Nanobody variants against a Microbacteriaceae Rv0428c-like SH3 domain protein

The starting design is a 124-residue nanobody (VHH) that sits with its CDR2 and CDR3 loops against a patch of strands and loops on its target, a histone acetyltransferase Rv0428c-like SH3 domain-containing protein from Microbacteriaceae. All structures and binding effects described here are computed predictions, not measurements.

Target sequence: MSSAAAAAARFVTEAAIGTRVVVRRTIEGGVTDAVGYLRACGPVDCVVETKRGLVTIVLAEIVAAKEVPPPPAPRAPRHPFAD

Starting nanobody sequence: EVQLLESGGGEVQPGGSLRLSCAASGFTFSSYAMSWYRQAPGKQREWVSTIFRSGVTLYAESVKGRFTISRDNAKNTLYLQMSSLRAEDTAVYYCAKAKDKYYVDLDNLGSFYWGQGTLVTVKP

Predicted structure:
């Protein structure tokens, strides 16, 4: 894991639940972004709430991540989440 | 054919505990997120908890710290351990399987296959 990728994974694991993030990760055939709200983070993965629903992201596959500002039209979490 | 069969409901006193089970068949159980929903009389069906295929869990704020979702992929079974039960937990509890393998849209009830439900009654 590169130092940039390690820093991105640390960002995701250390961010507060509810932080709006963009997480770029590797997939078969390239990379993809998940944009949304961080809802859970386990030892090996995290869950991001996107416009398409909740998606699980494997921490080891993250290549970049950062906090992003709220969108111009507000999008609140649809469910109160714990964890 | 997807089948979800809930069991374990019943009558319990406030502060009591129950364990719900959902026997699943007709799909590769370990490949899908599984959820519990509940519906109290006269109310809309509401999300309780989700366990993802990785084992990551999420809970509605109203049940956090009292309910534990788990799965046994070898037995194709989803569980909900409920403790510190309250009158407001009285509802029919439904096992739900997300139709999409990767995305779980908790607000879209049509995005799930459903069991027939098991009744939990918490008496005063």
């Amino acid at each position: 894991m590169s130092s940039a990728a390690a820093a991105a994974a640390r960002f995701v694991t250390e961010a507060a639940i509810g932080t709006r993030v963009v997480v770029r990760r590797t997939i078969e055939g390239g990379v993809t972004d998940a944009v949304g709200y961080l809802r859970a983070c386990g030892p090996v993965d995290c869950v991001v709430e996107t416009k398409r629903g909740l998606v699980t992201i494997v921490l080891a596959e993250i290549v970049a991540a950062k906090e992003v500002p709220p969108p111009p039209a507000p999008r609140a979490p649809r469910h109160p989440f714990a964890d | 054919e997807v089948q979800l069969l809930e069991s374990g409901g019943g009558e319990v006193q406030p502060g009591g505990s129950l364990r719900l089970s959902c026997a699943a068949s007709g799909f590769t159980f370990s490949s899908y997120a599984m959820s519990w929903y509940r519906q109290a009389p006269g109310k809309q069906r509401e999300w309780v908890s989700t366990i993802f295929r990785s084992g990551v869990t999420l809970y509605a704020e109203s049940v956090k710290g009292r309910f534990t979702i788990s799965r046994d992929n070898a037995k194709n079974t989803l569980y909900l351990q409920m403790s510190s039960l309250r009158a407001e937990d009285t509802a029919v509890y439904y096992c739900a399987k997300a139709k999409d393998k990767y995305y779980v849209d908790l607000d879209n009830l049509g995005s799930f296959y459903w069991g027939q439900g098991t009744l939990v009654t918490v008496k005063p």

Residues are numbered sequentially along each chain, not by an antibody scheme. In CDR2, F52, V56 and L58 together cover target V47 and L54, while binder S54 hydrogen-bonds to target D45. In CDR3, Y103 lies against target R52, G53 and V55, and binder V104 forms a backbone-to-backbone hydrogen bond with target L54, which binder L106 also touches. Binder W47, Y59, K64, L106 and D107 meet the target's C-terminal stretch at H79, F81 and A82. Each mutant is made from, and compared with, the baseline, meaning the best design up to that point.

Introducing D105Y is predicted to lower binding to the target. The CDR3 aspartate only grazes target R52 and G53, and the tyrosine mutant cannot be placed reliably on the target. Losing a negative charge near the arginine may matter, but such light contacts do not establish a cause.

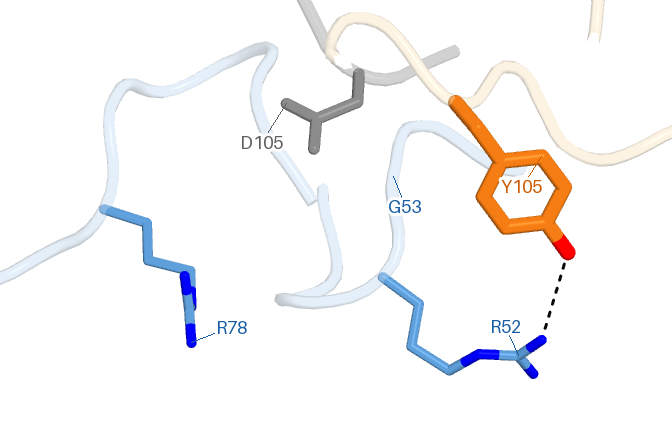
D105Y is shown near target R52, G53 and R78, with the old side chain in gray, the new one in orange and target residues in blue. Here and below, any dashes link polar atoms that lie close in one sampled model; some don't hold up in repeat predictions, and the text doesn't count them.

With L106H in place, predicted binding is weaker than for the baseline. The CDR3 leucine rests against target L54, H79 and F81, whereas the histidine mutant has no dependable binding pose. A polar ring is plausibly a poor substitute among these largely nonpolar neighbors.

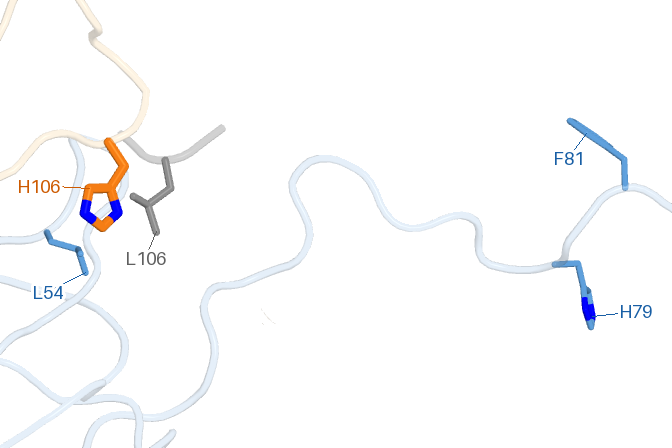
L106H is shown with target L54, H79 and F81.

Relative to the baseline, V56I+Y103L is expected to bind worse. Binder V56 touches target V47, and binder Y103 spans target R52, G53 and V55. Leucine lacks the flat ring that may suit this loop, but the mutant's placement is uncertain and the two mutations cannot be judged separately.

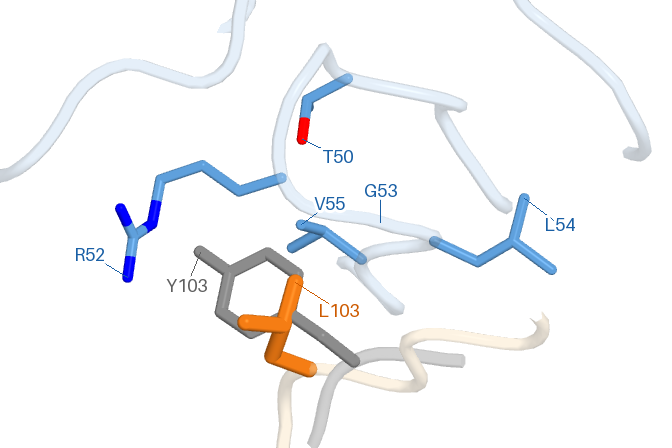
Y103L is shown with target T50, R52, G53, L54 and V55.

The V56G+L58G mutant's predicted affinity sinks below the baseline. Glycines remove the two CDR2 side chains that lie on target V47 and L54, respectively, and no well-defined complex results. Lost hydrophobic contact is a likely cause, perhaps compounded by a more flexible backbone.

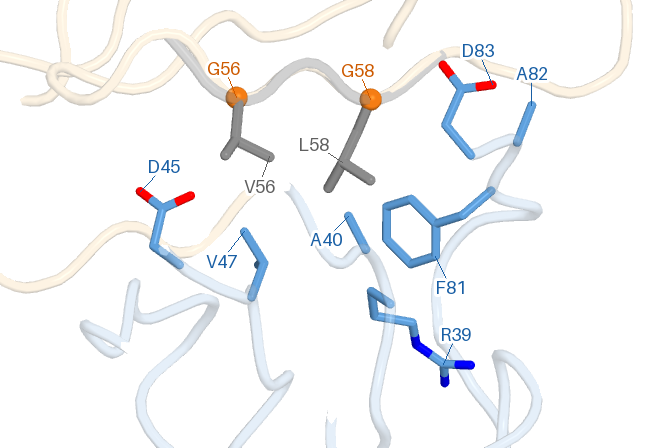
V56G+L58G is overlaid on the baseline pose, near target R39, A40, D45, V47 and F81.

In the S54Y+Y103W mutant, modelled recognition of the target is poorer than in the baseline. Larger aromatic side chains replace both the serine that bonds to target D45 and the tyrosine that covers target R52, G53 and V55. Their new contacts cannot be assigned reliably, and this pair alone does not show which mutation is responsible.

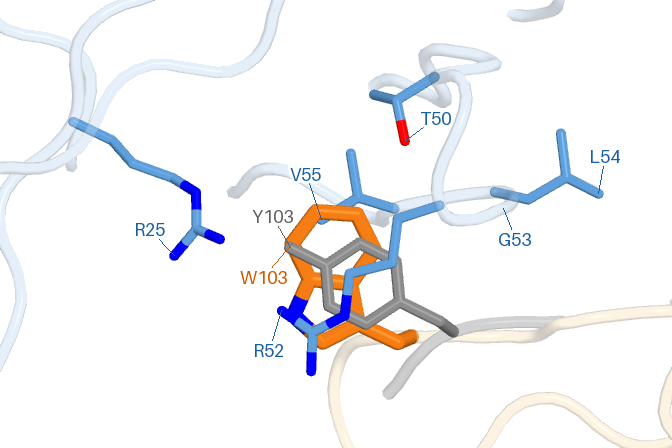
Y103W is shown with target R25, T50, R52, G53, L54 and V55.

Introducing V56Y+D105Q is expected to weaken binding. A bulky ring replaces the small valine on target V47, and the aspartate at the edge of target R52 and G53 becomes a neutral amide. Crowding at binder position 56 is possible, although without a trustworthy pose it cannot be distinguished from an effect of the lost charge.

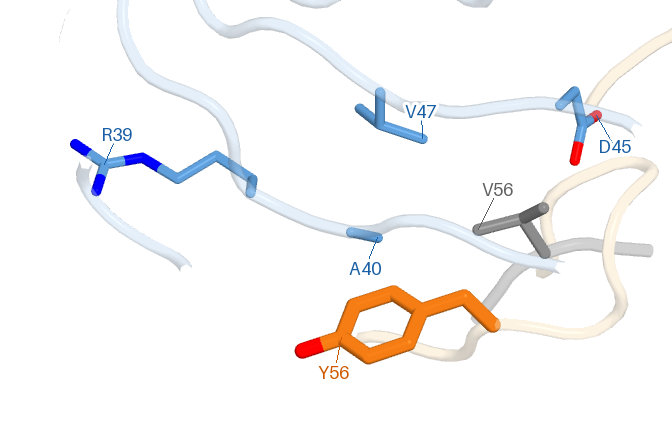
V56Y is shown with target R39, A40, D45 and V47.

With V56L+Y102T in place, predicted binding is far stronger than for the baseline. Where valine touches target V47, the longer leucine reaches target A40, D45 and C46. At binder position 102, tyrosine and threonine alike only brush target L54 and V55. The contacts suggest that leucine fits the strand surface better, though neither mutation is tested alone. Both are carried forward in the new baseline.

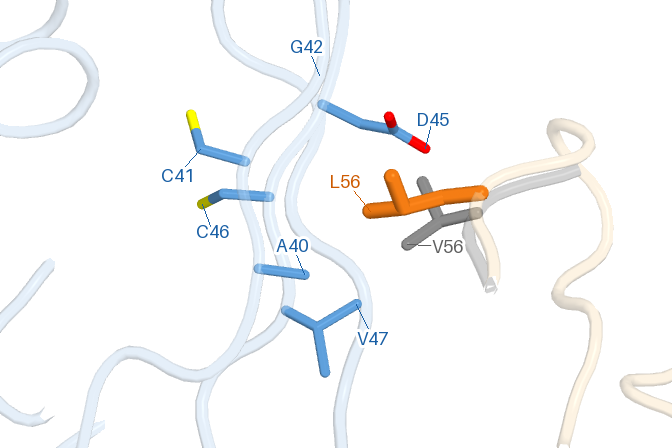
V56L is shown with target A40, C41, G42, D45, C46 and V47.

Relative to this baseline, F52Y+Y103W is predicted to bind far worse. Binder F52 lies on target V47 and L54, nonpolar side chains that offer no partner for an added hydroxyl. Tryptophan may also fit poorly where binder Y103 meets target R52, G53 and V55. The mutant has no reliable pose, so either explanation, or both, could apply.

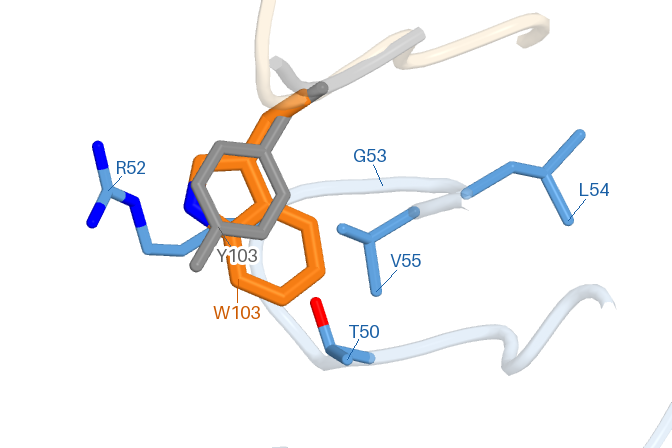
Y103W is overlaid on the baseline pose beside target T50, R52, G53, L54 and V55.

The L58N+D107F mutant's computed affinity falls far below the baseline. In the baseline, binder L58 now rests on target R39 as well as L54, while binder D107 no longer holds a consistent contact. The mutant's placement is unresolved. Exchanging the leucine for a polar amide is the more evident liability, but the phenylalanine may contribute.

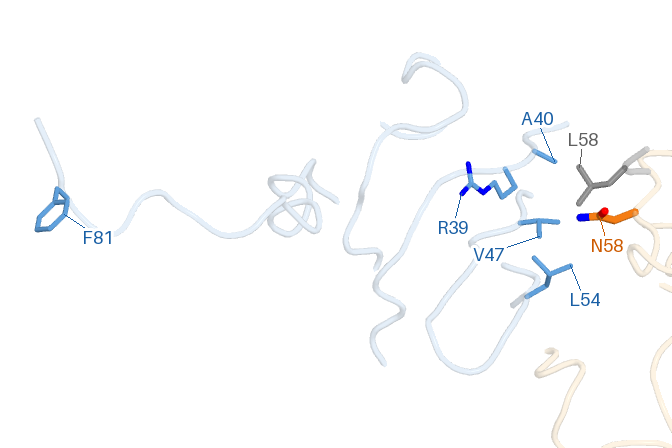
L58N is shown with target R39, A40, V47, L54 and F81.

In the L56Q+T102L mutant, predicted recognition is poorer than in the baseline. Glutamine touches target C41 and hydrogen-bonds to the backbone of target D45, in place of leucine's packing on target A40, D45 and C46. Binder position 102 still only skims target L54 and V55. The new hydrogen bond seems not to repay the lost nonpolar contact, although T102L could share the cost.

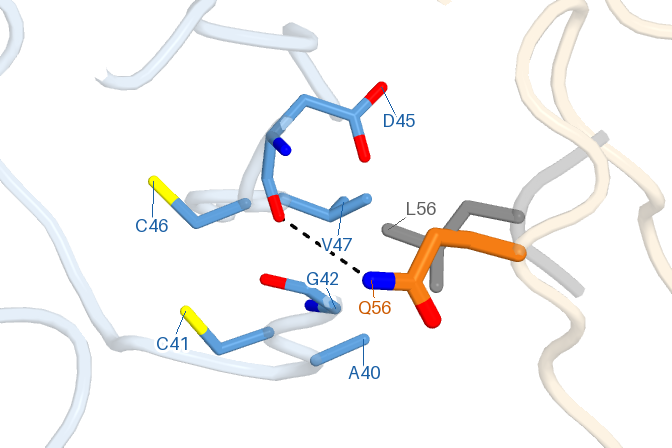
L56Q is shown with target A40, C41, G42, D45, C46 and V47.

Introducing S54Y is predicted to raise binding to the target. The serine's hydrogen bond to target D45 gives way to a ring lying across target D45, T56 and V58, and this broader contact probably accounts for the gain. S54Y joins the baseline. Its effect alone points toward Y103W as the liability in the earlier S54Y+Y103W pair, although that pair has a different background.

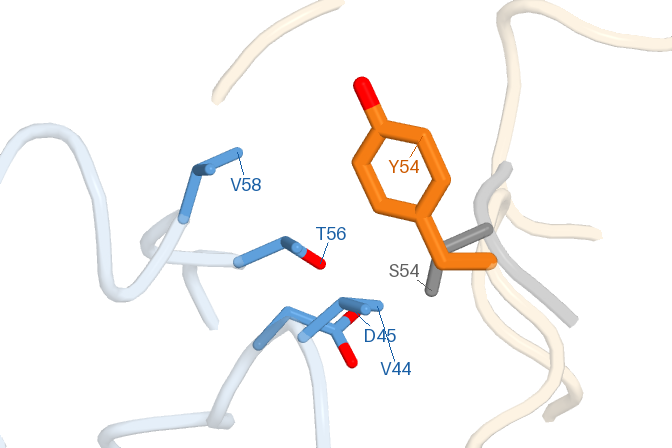
S54Y is shown with target V44, D45, T56 and V58.

With Y103Q+D105Y in place, modelled binding is much weaker than for the baseline. Glutamine keeps the contact with target V55 but loses target R52 and G53, while the new binder Y105 settles against that arginine. Elsewhere, binder Y54 leaves target T56 and V58 for target V44, and binder T102 gains a backbone-to-backbone hydrogen bond with target T56. These additions apparently fail to make up for the aromatic contacts given up at binder positions 103 and 54.

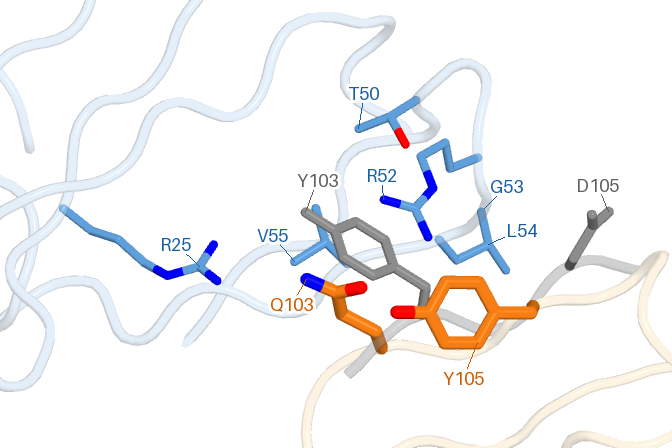
Y103Q+D105Y is shown with target R25, T50, R52, G53, L54 and V55.

Relative to the baseline, Y54K is expected to bind far worse. The mutation removes the ring that covers target D45, T56 and V58, and leaves no convincing pose. Lysine could in principle pair with the aspartate, but the result suggests that a broad packing surface matters more here than an opposite charge.

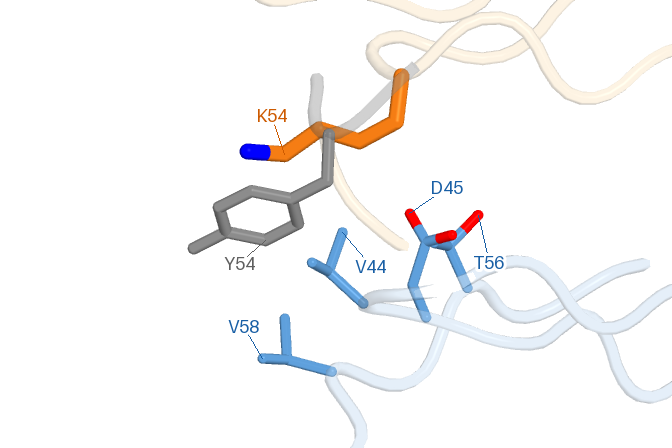
Y54K is shown with target V44, D45, T56 and V58.

The L56Y+V104F mutant's predicted affinity drops far below the baseline. Binder L56 at this stage contacts target A40, C41, D45, C46 and V47, and binder V104 pairs its backbone with that of target L54. The mutant cannot be positioned with confidence. Large rings might crowd the first site or disturb the backbone pairing at the second, and the two effects are not separated.

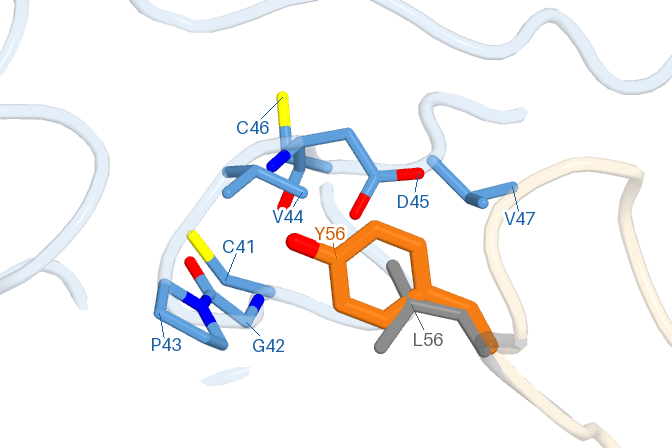
L56Y is overlaid on the baseline pose, with target residues C41 through V47.

In the F52H mutant, computed recognition of the target is far poorer than in the baseline. Phenylalanine covers target V47 and L54, whereas the smaller, more polar histidine yields no settled pose. Since this is a single mutation, it supports the inference that binder position 52 needs a hydrophobic side chain, and that a ring alone is insufficient.

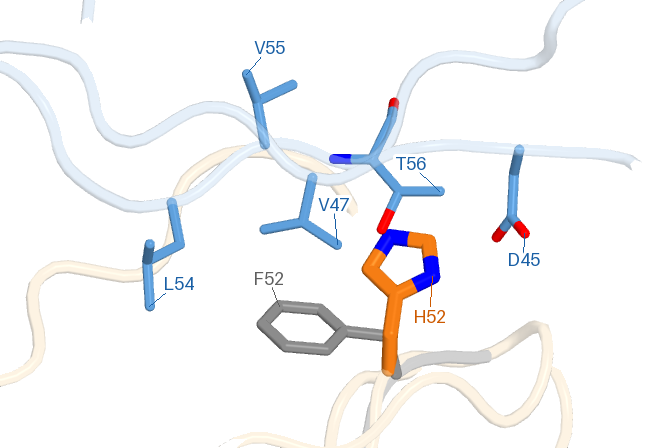
F52H is overlaid on the baseline pose near target D45, V47, L54, V55 and T56.

Introducing R53I+L56I is predicted to strengthen binding. Binder R53 makes only a glancing contact with target T56, and its replacement has no persistent contact. Binder I56 retains all of leucine's partners and adds target G42, while binder Y54 gains target V44. The differently branched side chain may fit more closely, or removing the arginine may help indirectly. Both mutations pass into the baseline, with the credit unresolved.

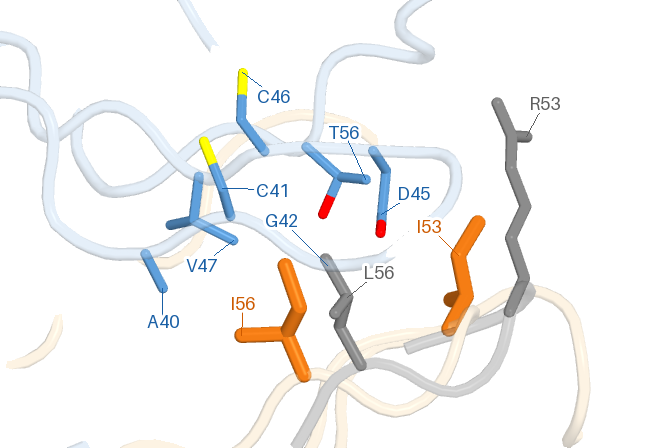
R53I+L56I is shown with target A40, C41, G42, D45, C46, V47 and T56.

With I56H in place, expected binding is weaker than for the baseline. Histidine stays against target A40, C41 and V47 and hydrogen-bonds to both the backbone and the side chain of target D45. However, it gives up packing on target G42, D45 and C46, and binder Y54 loses target V44. As with glutamine, polar bonding appears to be worth less at this position than close aliphatic packing.

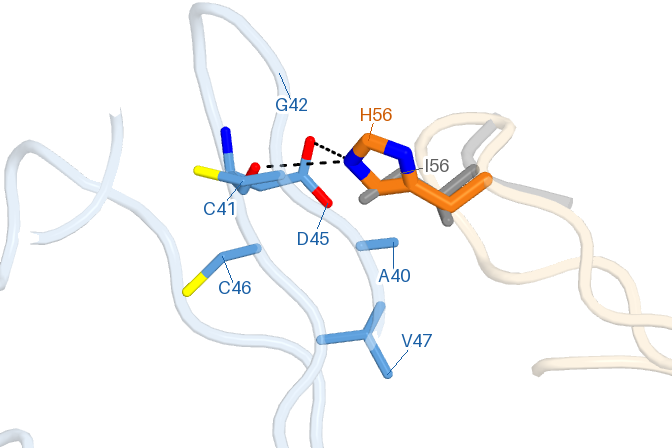
I56H is shown with target A40, C41, G42, D45, C46 and V47.

Relative to the baseline, T57K is predicted to bind about the same. The threonine has no lasting contact with the target, and lysine only just reaches target A82 and D83. This position seems peripheral despite lying between two interface residues, and the mutation is not kept.

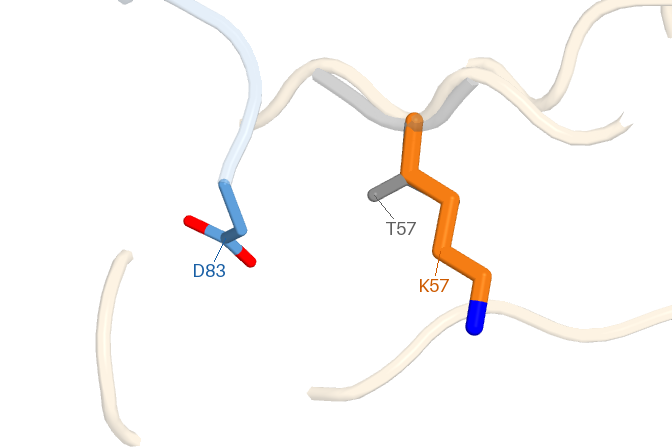
T57K is shown with target D83.

The best design in the series carries R53I+S54Y+V56I+Y102T relative to the start. It is predicted to bind far better than the starting nanobody, and its interface is modelled with confidence.

Final nanobody sequence: EVQLLESGGGEVQPGGSLRLSCAASGFTFSSYAMSWYRQAPGKQREWVSTIFIYGITLYAESVKGRFTISRDNAKNTLYLQMSSLRAEDTAVYYCAKAKDKTYVDLDNLGSFYWGQGTLVTVKP

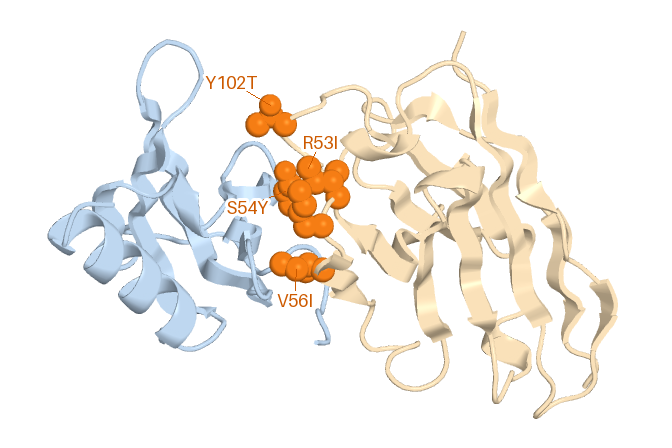
The whole final complex is shown with the target in pale blue, the binder in pale orange and the side chains that differ from the start as orange spheres.

For this target, the predictions favor a binder that covers the strand surface around target V47 and L54 with hydrophobic and aromatic side chains. In CDR2, that means phenylalanine at position 52 on those two residues, tyrosine at 54 across target V44, D45, T56 and V58, and leucine at 58 against target R39 and L54. Binder position 56 does best with isoleucine or leucine, reaching toward target A40, C41, D45 and C46, although both gains come in paired mutations. In CDR3, the favored arrangement keeps binder Y103 on target R52, G53 and V55, with the backbone of binder V104 and the side chain of binder L106 both engaging target L54.

The predictions argue against histidine at binder positions 52, 56 and 106, lysine at 54 and tyrosine at 105, each of which loses ground alone. Paired mutations give less direct warnings against replacing binder Y103 or L58, adding a hydroxyl at 52, enlarging 104, or placing glycine, glutamine or tyrosine at 56. Around target D45 in particular, predicted binding benefits more from well-fitted packing than from added hydrogen bonds or a complementary charge.